Nanobody mutations against a UPF0033 domain-containing protein

The target was a UPF0033 domain-containing protein from Spirochaetaceae.

Target sequence: MSKTDIQSNKTLELRDEVCPFTLAKSQQGLQELENGQILEVHLGNSESAANVPRSLDLEGHKVLSVDKLGRGHWKVLIEKAE

Starting nanobody, numbered sequentially along its chain: QVQLVESGGGLVQAGGSLRLSCAASRSDFSLLDIGWYRQAPGKQRELVADIDTDGDTFYADSVKGRFTIARDNAKNTAYLQMNSLKPEDTAVYYCNAFRPGGPPEFLWGQGTQVTVSS

Modelled complex:
Amino acid sequence: MSKTDIQSNKTLELRDEVCPFTLAKSQQGLQELENGQILEVHLGNSESAANVPRSLDLEGHKVLSVDKLGRGHWKVLIEKAE
Amino acid sequence: QVQLVESGGGLVQAGGSLRLSCAASRSDFSLLDIGWYRQAPGKQRELVADIDTDGDTFYADSVKGRFTIARDNAKNTAYLQMNSLKPEDTAVYYCNAFRPGGPPEFLWGQGTQVTVSS
């Protein structure tokens, strides 16, 4: 098992996207989920890797992890909360 | 206990300048990504500028060429120099610190008001 044993309910591939579109698409992905379900987002730059989890945390969602998986590759796991 | 304190806001005329400070009471400040966000009345909080642990910066398009973010790790402080201010820059400005991980850690300041009059 990987360091994150969490299975996501929805995965977004956003490595070719930039801020603010990465945040907007992550918000849309969460809107499609029920409370307690998990969104996985793959990001390609450090600005999005900081802004997406910061903004979703501010909105009340639970950010479970932010991990750099390699060059130009960040993974964020977010649990939808009401 | 507040771990981030913003200062330097105020009233300024269009075309003027302000320097915001974000003082952290954290020994691990050098490990944090620091960001400045702003929120105007009736709008969502938006990213203005960000500086990572290596000193690399990001700016929103609306502030490029006018704002400069900097950090002084020895003083546990980040700064936002705001030049050529416009009425559209009027907002409460918030400092954020972020440490990645599982789980990550987020710190938000209380905010400082910036008002730009025409």

Every structure and outcome here was a computed prediction, and none came from the bench.

(1) With p.Pro104Asp applied to the nanobody, predicted binding was greatly reduced. Pro104, in CDR3, had rested against the target's strand residues Val63, Ser65 and Val66, and the mutant could not be placed reliably. Trading a rigid, nonpolar ring for a charge probably cost both loop shape and packing. The starting design remained the running best.

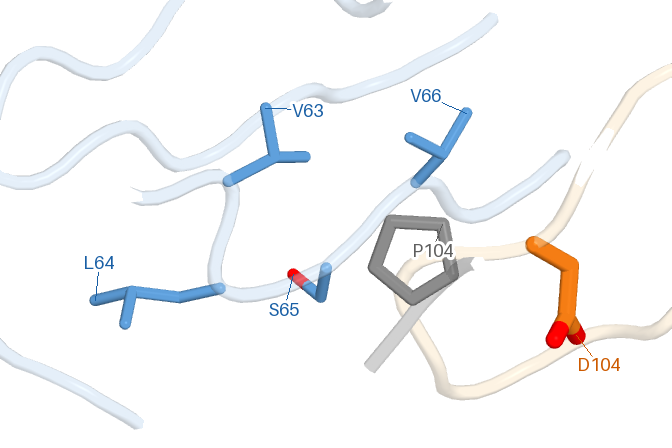
The p.Pro104Asp site, with the old side chain in gray, the new one in orange and target Val63, Leu64, Ser65 and Val66 in blue. Each close-up shows one of several predicted models, with close polar atoms joined by dashes; only those that persist from model to model count as bonds in the text.

(2) Modelled engagement of the target by the p.Phe58Ile + p.Phe98Leu + p.Pro103Gly mutant waned sharply, leaving no trustworthy complex. In CDR2, Phe58 had leaned on target Glu47. In CDR3, Phe98 had spanned target Ala50, Pro53, Arg54 and Val66, while Pro103 grazed the strand. Smaller side chains or a looser loop could each have been responsible.

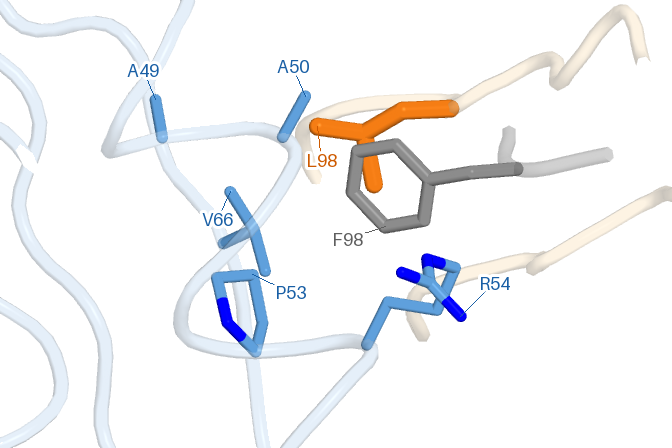
The p.Phe98Leu site beside target Ala50, Pro53, Arg54 and Val66.

(3) For p.Ile34Tyr + p.Gly101Tyr + p.Pro103Ile, the computed effect on binding was strongly unfavorable, and no clear binding mode emerged. Binder Ile34, in CDR1, and Pro103 had made only glancing contacts, but Gly101 had formed a backbone-to-backbone hydrogen bond with target Val66. Tyrosine may have distorted that pairing, although its effect was not isolated.

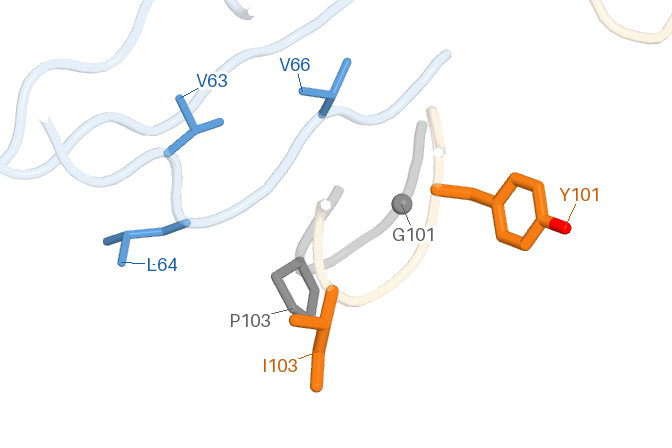
The p.Gly101Tyr + p.Pro103Ile sites near target Val63, Leu64 and Val66.

(4) With p.Asp50Phe + p.Gly101Leu + p.Phe106Gly applied, binding was expected to be much weaker, and the nanobody's position became uncertain. Asp50, in CDR2, had formed a salt bridge with target Arg54, and Phe106, in CDR3, had covered target Pro53, Arg54, Asp57 and Val63. The arginine thus lost both a countercharge and a nonpolar neighbor, while the binder also gave up its strand-pairing glycine.

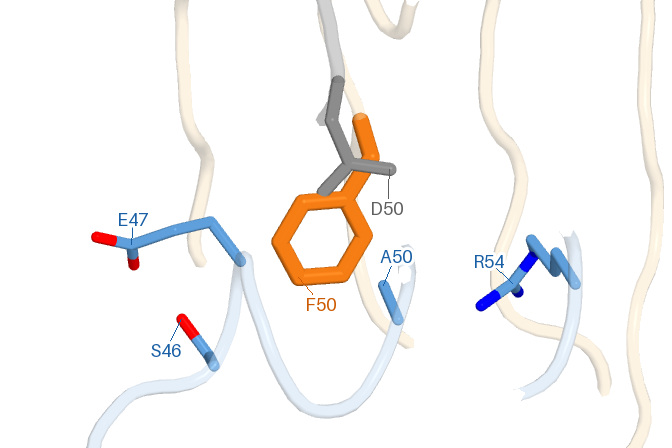
The p.Asp50Phe site with target Ser46, Glu47, Ala50 and Arg54.

(5) Predicted engagement by the p.Asp33Ser + p.Phe58Leu + p.Arg99Lys mutant intensified, and it became the running best. Ser33, in CDR1, kept the backbone hydrogen bond to target Arg54. The binder's new Leu58 reached target Ser46 as well as Glu47, while CDR3 position 99 made no lasting contact before or after. Binder Phe98 lost touch with target Ala50. These modest shifts did not single out a cause.

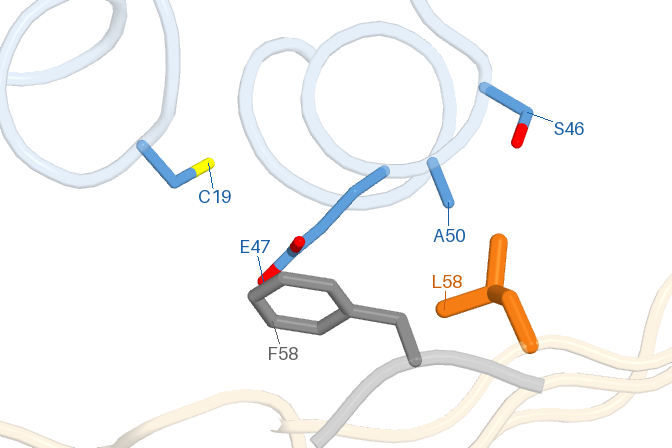
The p.Phe58Leu site beside target Cys19, Ser46, Glu47 and Ala50.

(6) The modelled effect of p.Pro104Trp on binding was strongly unfavorable. The tryptophan kept target Val63 and Val66, exchanged Ser65 for Asp57, and hydrogen-bonded to the Val63 backbone. Binder Pro100 also settled onto target Val66, while binder Leu58 left target Ser46. The contacts alone did not explain so large a drop, which suggested that proline's compact shape or backbone restraint mattered.

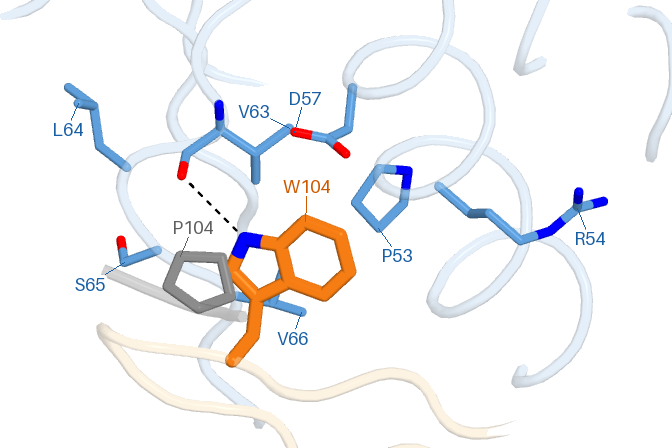
The p.Pro104Trp site among target Asp57, Val63, Ser65 and Val66.

(7) With p.Gly102Met applied, computed binding was reduced. Gly102, in CDR3, had only skimmed target Leu64 and Ser65, whereas methionine lay against Lys3 and Ser65. Binder Phe98 and Pro100 gained packing, but binder Leu58 lost target Ser46, and framework Trp108 lost the target's own Leu58. Accommodating the long side chain may have shifted the nanobody at the expense of contacts elsewhere.

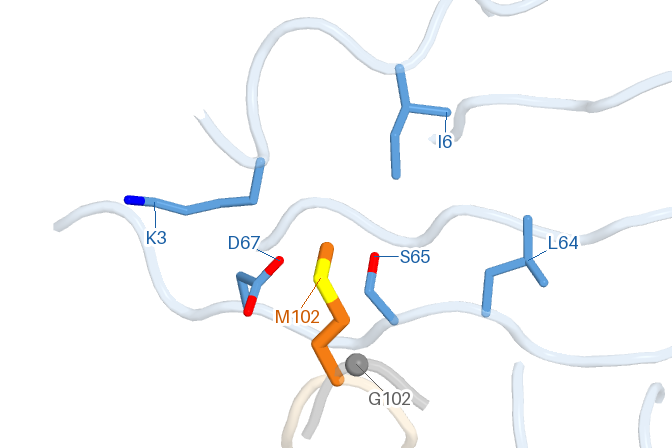
The p.Gly102Met site near target Lys3, Leu64, Ser65 and Asp67.

(8) Engagement by the p.Leu58Asp + p.Pro100Leu + p.Pro104Leu mutant fell steeply in the prediction, with no dependable placement. An aspartate at binder position 58 might have been repelled by target Glu47, which the leucine had touched. CDR3 also lost Pro100, which had brushed target Val66, and the more closely packed Pro104, so the loop may have slackened.

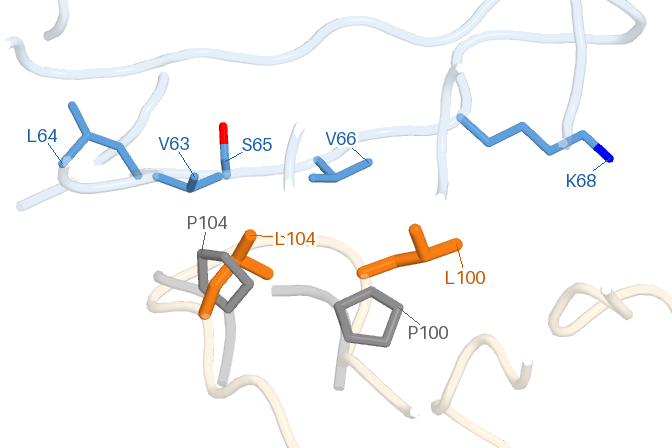
The p.Pro100Leu + p.Pro104Leu sites along target Val63, Ser65, Val66 and Lys68.

(9) For p.Ile34Glu, the predicted effect on binding was strongly unfavorable. Old and new residues alike only grazed target Arg54, so the contacts offered no explanation. This CDR1 side chain usually points into a nanobody's core, where a buried charge could have unsettled the neighboring binding residues.

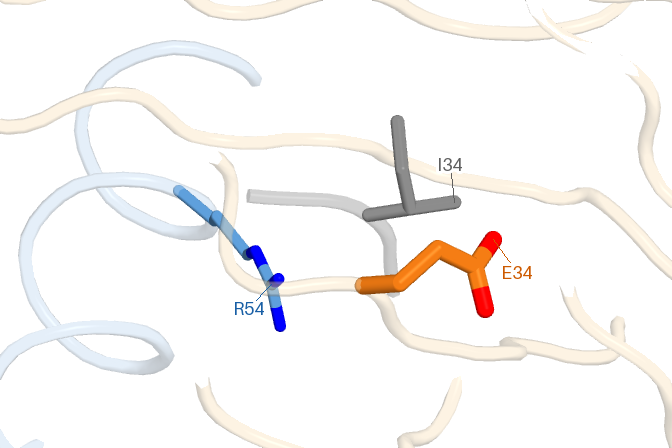
The p.Ile34Glu site and target Arg54.

(10) With p.Ser33Gln + p.Asn96Ala + p.Pro104Leu applied, modelled binding was greatly reduced, and no convincing complex formed. Binder Ser33 had bonded to target Arg54 through its backbone, and Asn96, in CDR3, had both hydrogen-bonded to that arginine and pressed against it. Alanine offered no polar side chain, but the simultaneous loss of binder Pro104 from the target strand could also have accounted for the decline.

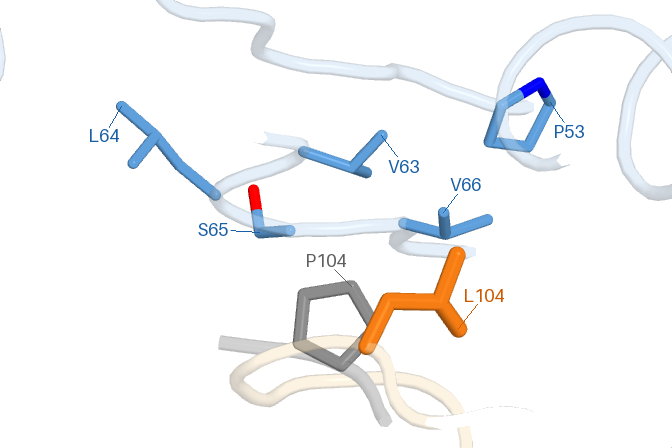
The p.Pro104Leu site beside target Pro53, Val63, Ser65 and Val66.

(11) Computed engagement by the p.Gly35Trp + p.Asp50Phe + p.Leu58Asn mutant waned. Trp35, in CDR1, reached target Ala50 and Arg54, where glycine had made little contact. Binder Phe50 covered target Ser46, Glu47 and Ala50, and binder Asn58 hydrogen-bonded to that glutamate. However, target Arg54 lost its salt bridge, its bond to binder Ser33 and its packing with binder Asn96, and now sat near the like charge of framework Arg45. The added contacts apparently could not make up for this.

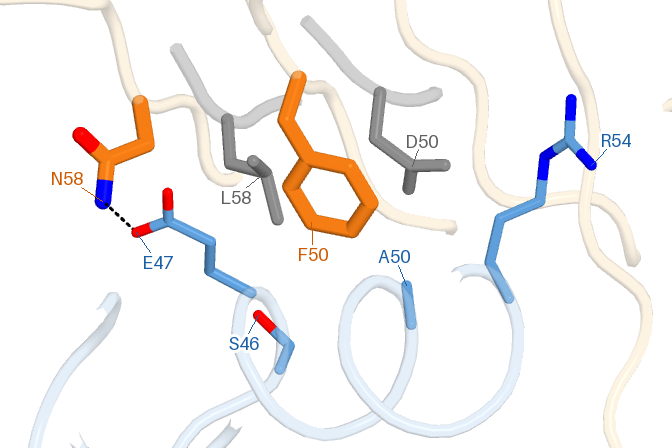
The p.Asp50Phe + p.Leu58Asn sites with target Ser46, Glu47, Ala50 and Arg54.

(12) The expected effect of p.Ser33His + p.Phe98Tyr + p.Phe106Leu on binding was strongly unfavorable, and the mutant had no reliable orientation. All three original binder residues had contacted target Arg54, with the phenylalanines also reaching the target's strand valines. An added ring or hydroxyl might have crowded the arginine, but no single mutation could be blamed.

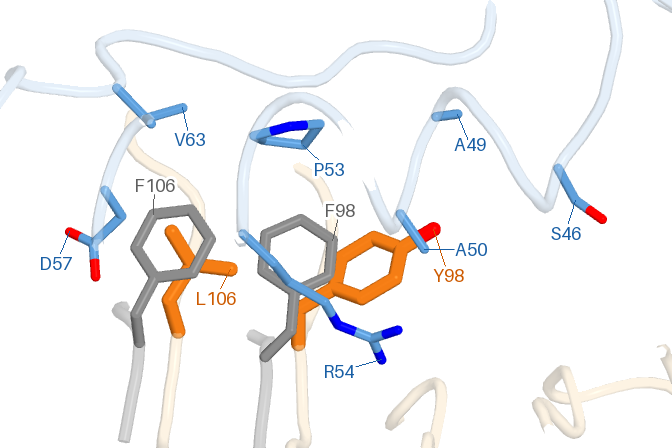
The p.Phe98Tyr + p.Phe106Leu sites around target Pro53, Arg54, Asp57 and Val63.

(13) With p.Asp50Tyr + p.Gly101Asn + p.Gly102Asn applied, predicted binding was far weaker, and the new contacts could not be established. The mutant gave up the acid that paired with target Arg54, along with the two glycines beside the target strand. Lost charge pairing and altered backbone geometry near target Val66 were both plausible causes.

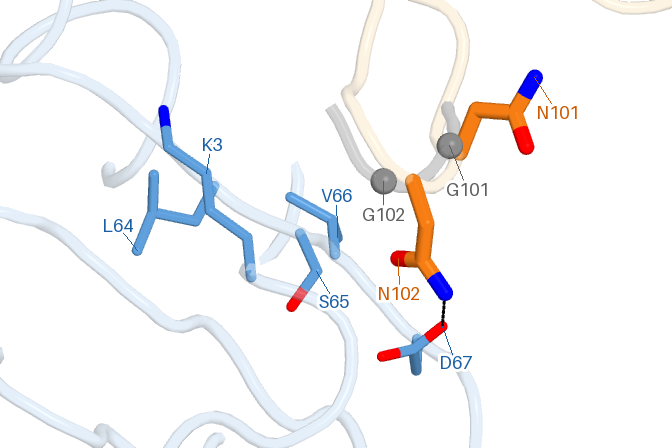
The p.Gly101Asn + p.Gly102Asn sites near target Lys3, Ser65, Val66 and Asp67.

(14) Modelled engagement by the p.Ile34Leu + p.Pro103Ala + p.Pro104Asp mutant dropped sharply, again without a credible complex. Binder Ile34 and Pro103 had touched the target only lightly, whereas Pro104 had sat against its strand. Since p.Pro104Asp alone had been very damaging in the starting design, it was the likeliest cause here.

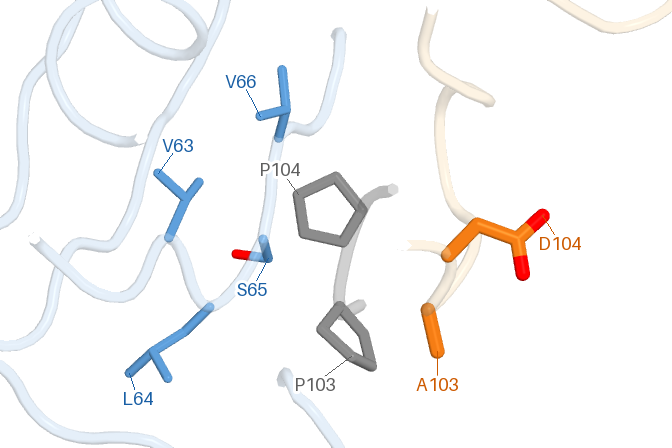
The p.Pro103Ala + p.Pro104Asp sites beside target Val63 through Val66, with the mutant laid onto the earlier design's pose.

(15) For p.Ile34Val + p.Leu58Tyr + p.Gly102Ser, the computed effect on binding was favorable, and this mutant replaced mutant 5 as the running best. Binder Tyr58 lay against target Cys19 and Glu47, where leucine had met Ser46 and Glu47. Binder Ser102 turned a glancing contact into packing with target Ser65 and a hydrogen bond to target Asp67, while binder Val34 stayed marginal. The binder's Ser33 and Asp52 gained hydrogen bonds to target Arg54 and Ser46, respectively, although its Trp108 left target Leu58. The added polar contacts may have helped, but the credit belonged to the set.

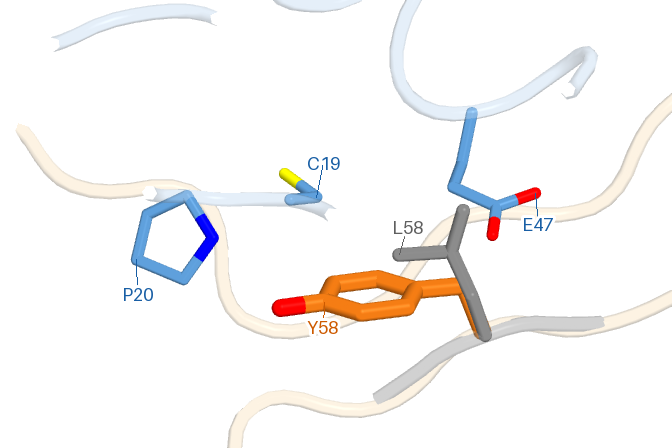
The p.Leu58Tyr site beside target Cys19, Pro20 and Glu47, with the old binder laid onto the new pose.

(16) With p.Phe106Ile applied, predicted binding was enhanced, and the mutation was carried forward. Isoleucine kept the packing against target Pro53, Arg54 and Asp57, but no longer reached Val63. No new contact explained the gain, so perhaps the compact, branched side chain simply fitted the target helix more comfortably.

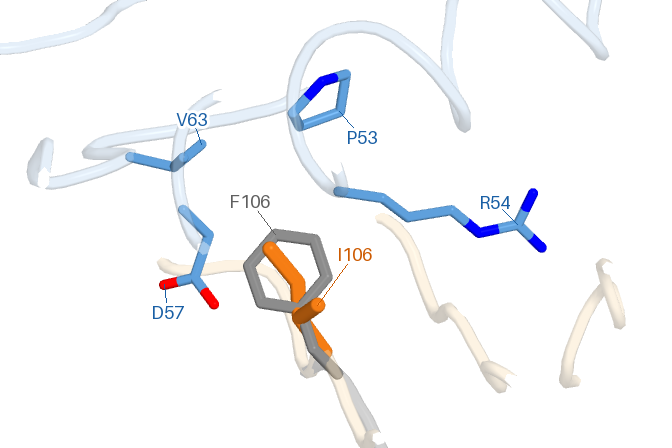
The p.Phe106Ile site with target Pro53, Arg54, Asp57 and Val63.

(17) Expected engagement by the p.Asp50Thr + p.Asp52Thr + p.Phe98Thr mutant waned severely. In CDR2, Thr50 lost the salt bridge to target Arg54, and Thr52 touched target Ser46 without the former hydrogen bond. Binder Thr98 merely brushed the arginine, where phenylalanine had bridged helix and strand. New hydrogen bonds from framework Tyr37 and Trp108 to target Ser55 and Asp57, respectively, evidently did not compensate.

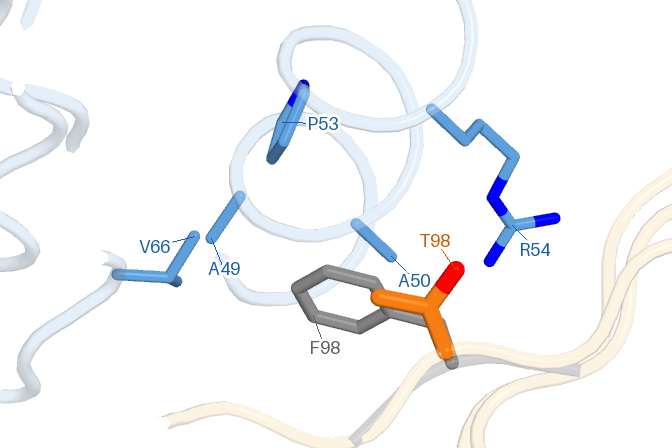
The p.Phe98Thr site among target Ala49, Ala50, Pro53, Arg54 and Val66.

(18) The modelled effect of p.Val34Ile + p.Thr53Ser + p.Glu105Ser on binding was favorable, and all three were kept. The restored binder Ile34 still only grazed target Arg54, and neither CDR2 position 53 nor CDR3 position 105 had a persistent contact before or after. Binder Phe98 gained target Ala49, while binder Ser33 lost its extra bond to target Arg54. The contacts did not clearly explain the improvement, which may have been indirect.

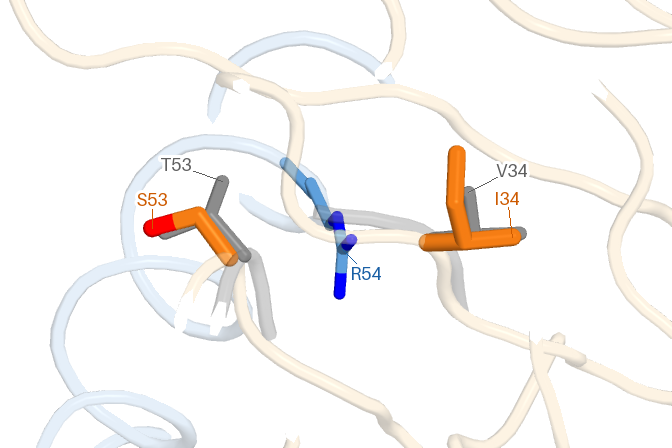
The p.Val34Ile + p.Thr53Ser sites and target Arg54.

Mutant 18 was the overall best, with far better predicted binding than the starting design. Its net changes were p.Asp33Ser + p.Thr53Ser + p.Phe58Tyr + p.Arg99Lys + p.Gly102Ser + p.Glu105Ser + p.Phe106Ile.

Final nanobody: QVQLVESGGGLVQAGGSLRLSCAASRSDFSLLSIGWYRQAPGKQRELVADIDSDGDTYYADSVKGRFTIARDNAKNTAYLQMNSLKPEDTAVYYCNAFKPGSPPSILWGQGTQVTVSS

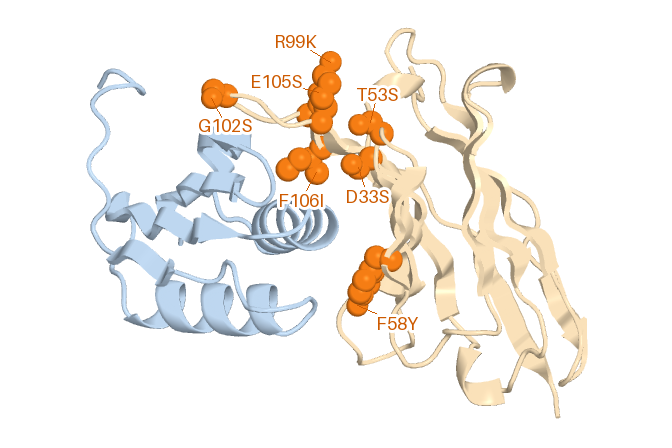
The whole final complex, with the target in pale blue, the binder in pale orange and side chains that differ from the start as orange spheres.

The predictions favored a binder that surrounded target Arg54. On the nanobody, that meant an acid at position 50, hydrogen bonds from Asn96 and the backbone of residue 33, and packing from Tyr37, Phe98, Trp108 and a hydrophobic residue at 106, where isoleucine outdid phenylalanine. Framework Tyr37 and Leu47 also held target Asn51, while framework Arg45 and Trp108 met target Leu58.

Along the target strand, they favored a CDR3 that kept Pro104 for packing and Gly101 for backbone pairing with target Val66. At the edges, the best design placed Asp52 by target Ser46, Tyr58 by target Cys19 and Glu47, and a small, polar Ser102 by target Lys3 and Ser65, although the tyrosine and serine were never tested separately.

The predictions disfavored aspartate or tryptophan at binder position 104, methionine at 102 and glutamate at 34. Every combination that replaced binder Asp50, Phe98 or Gly101 also lost ground. Bulkier side chains sometimes added contacts while predicted binding fell, so preserving the arginine's surroundings and the shape of CDR3 appeared to matter more than touching more of the target.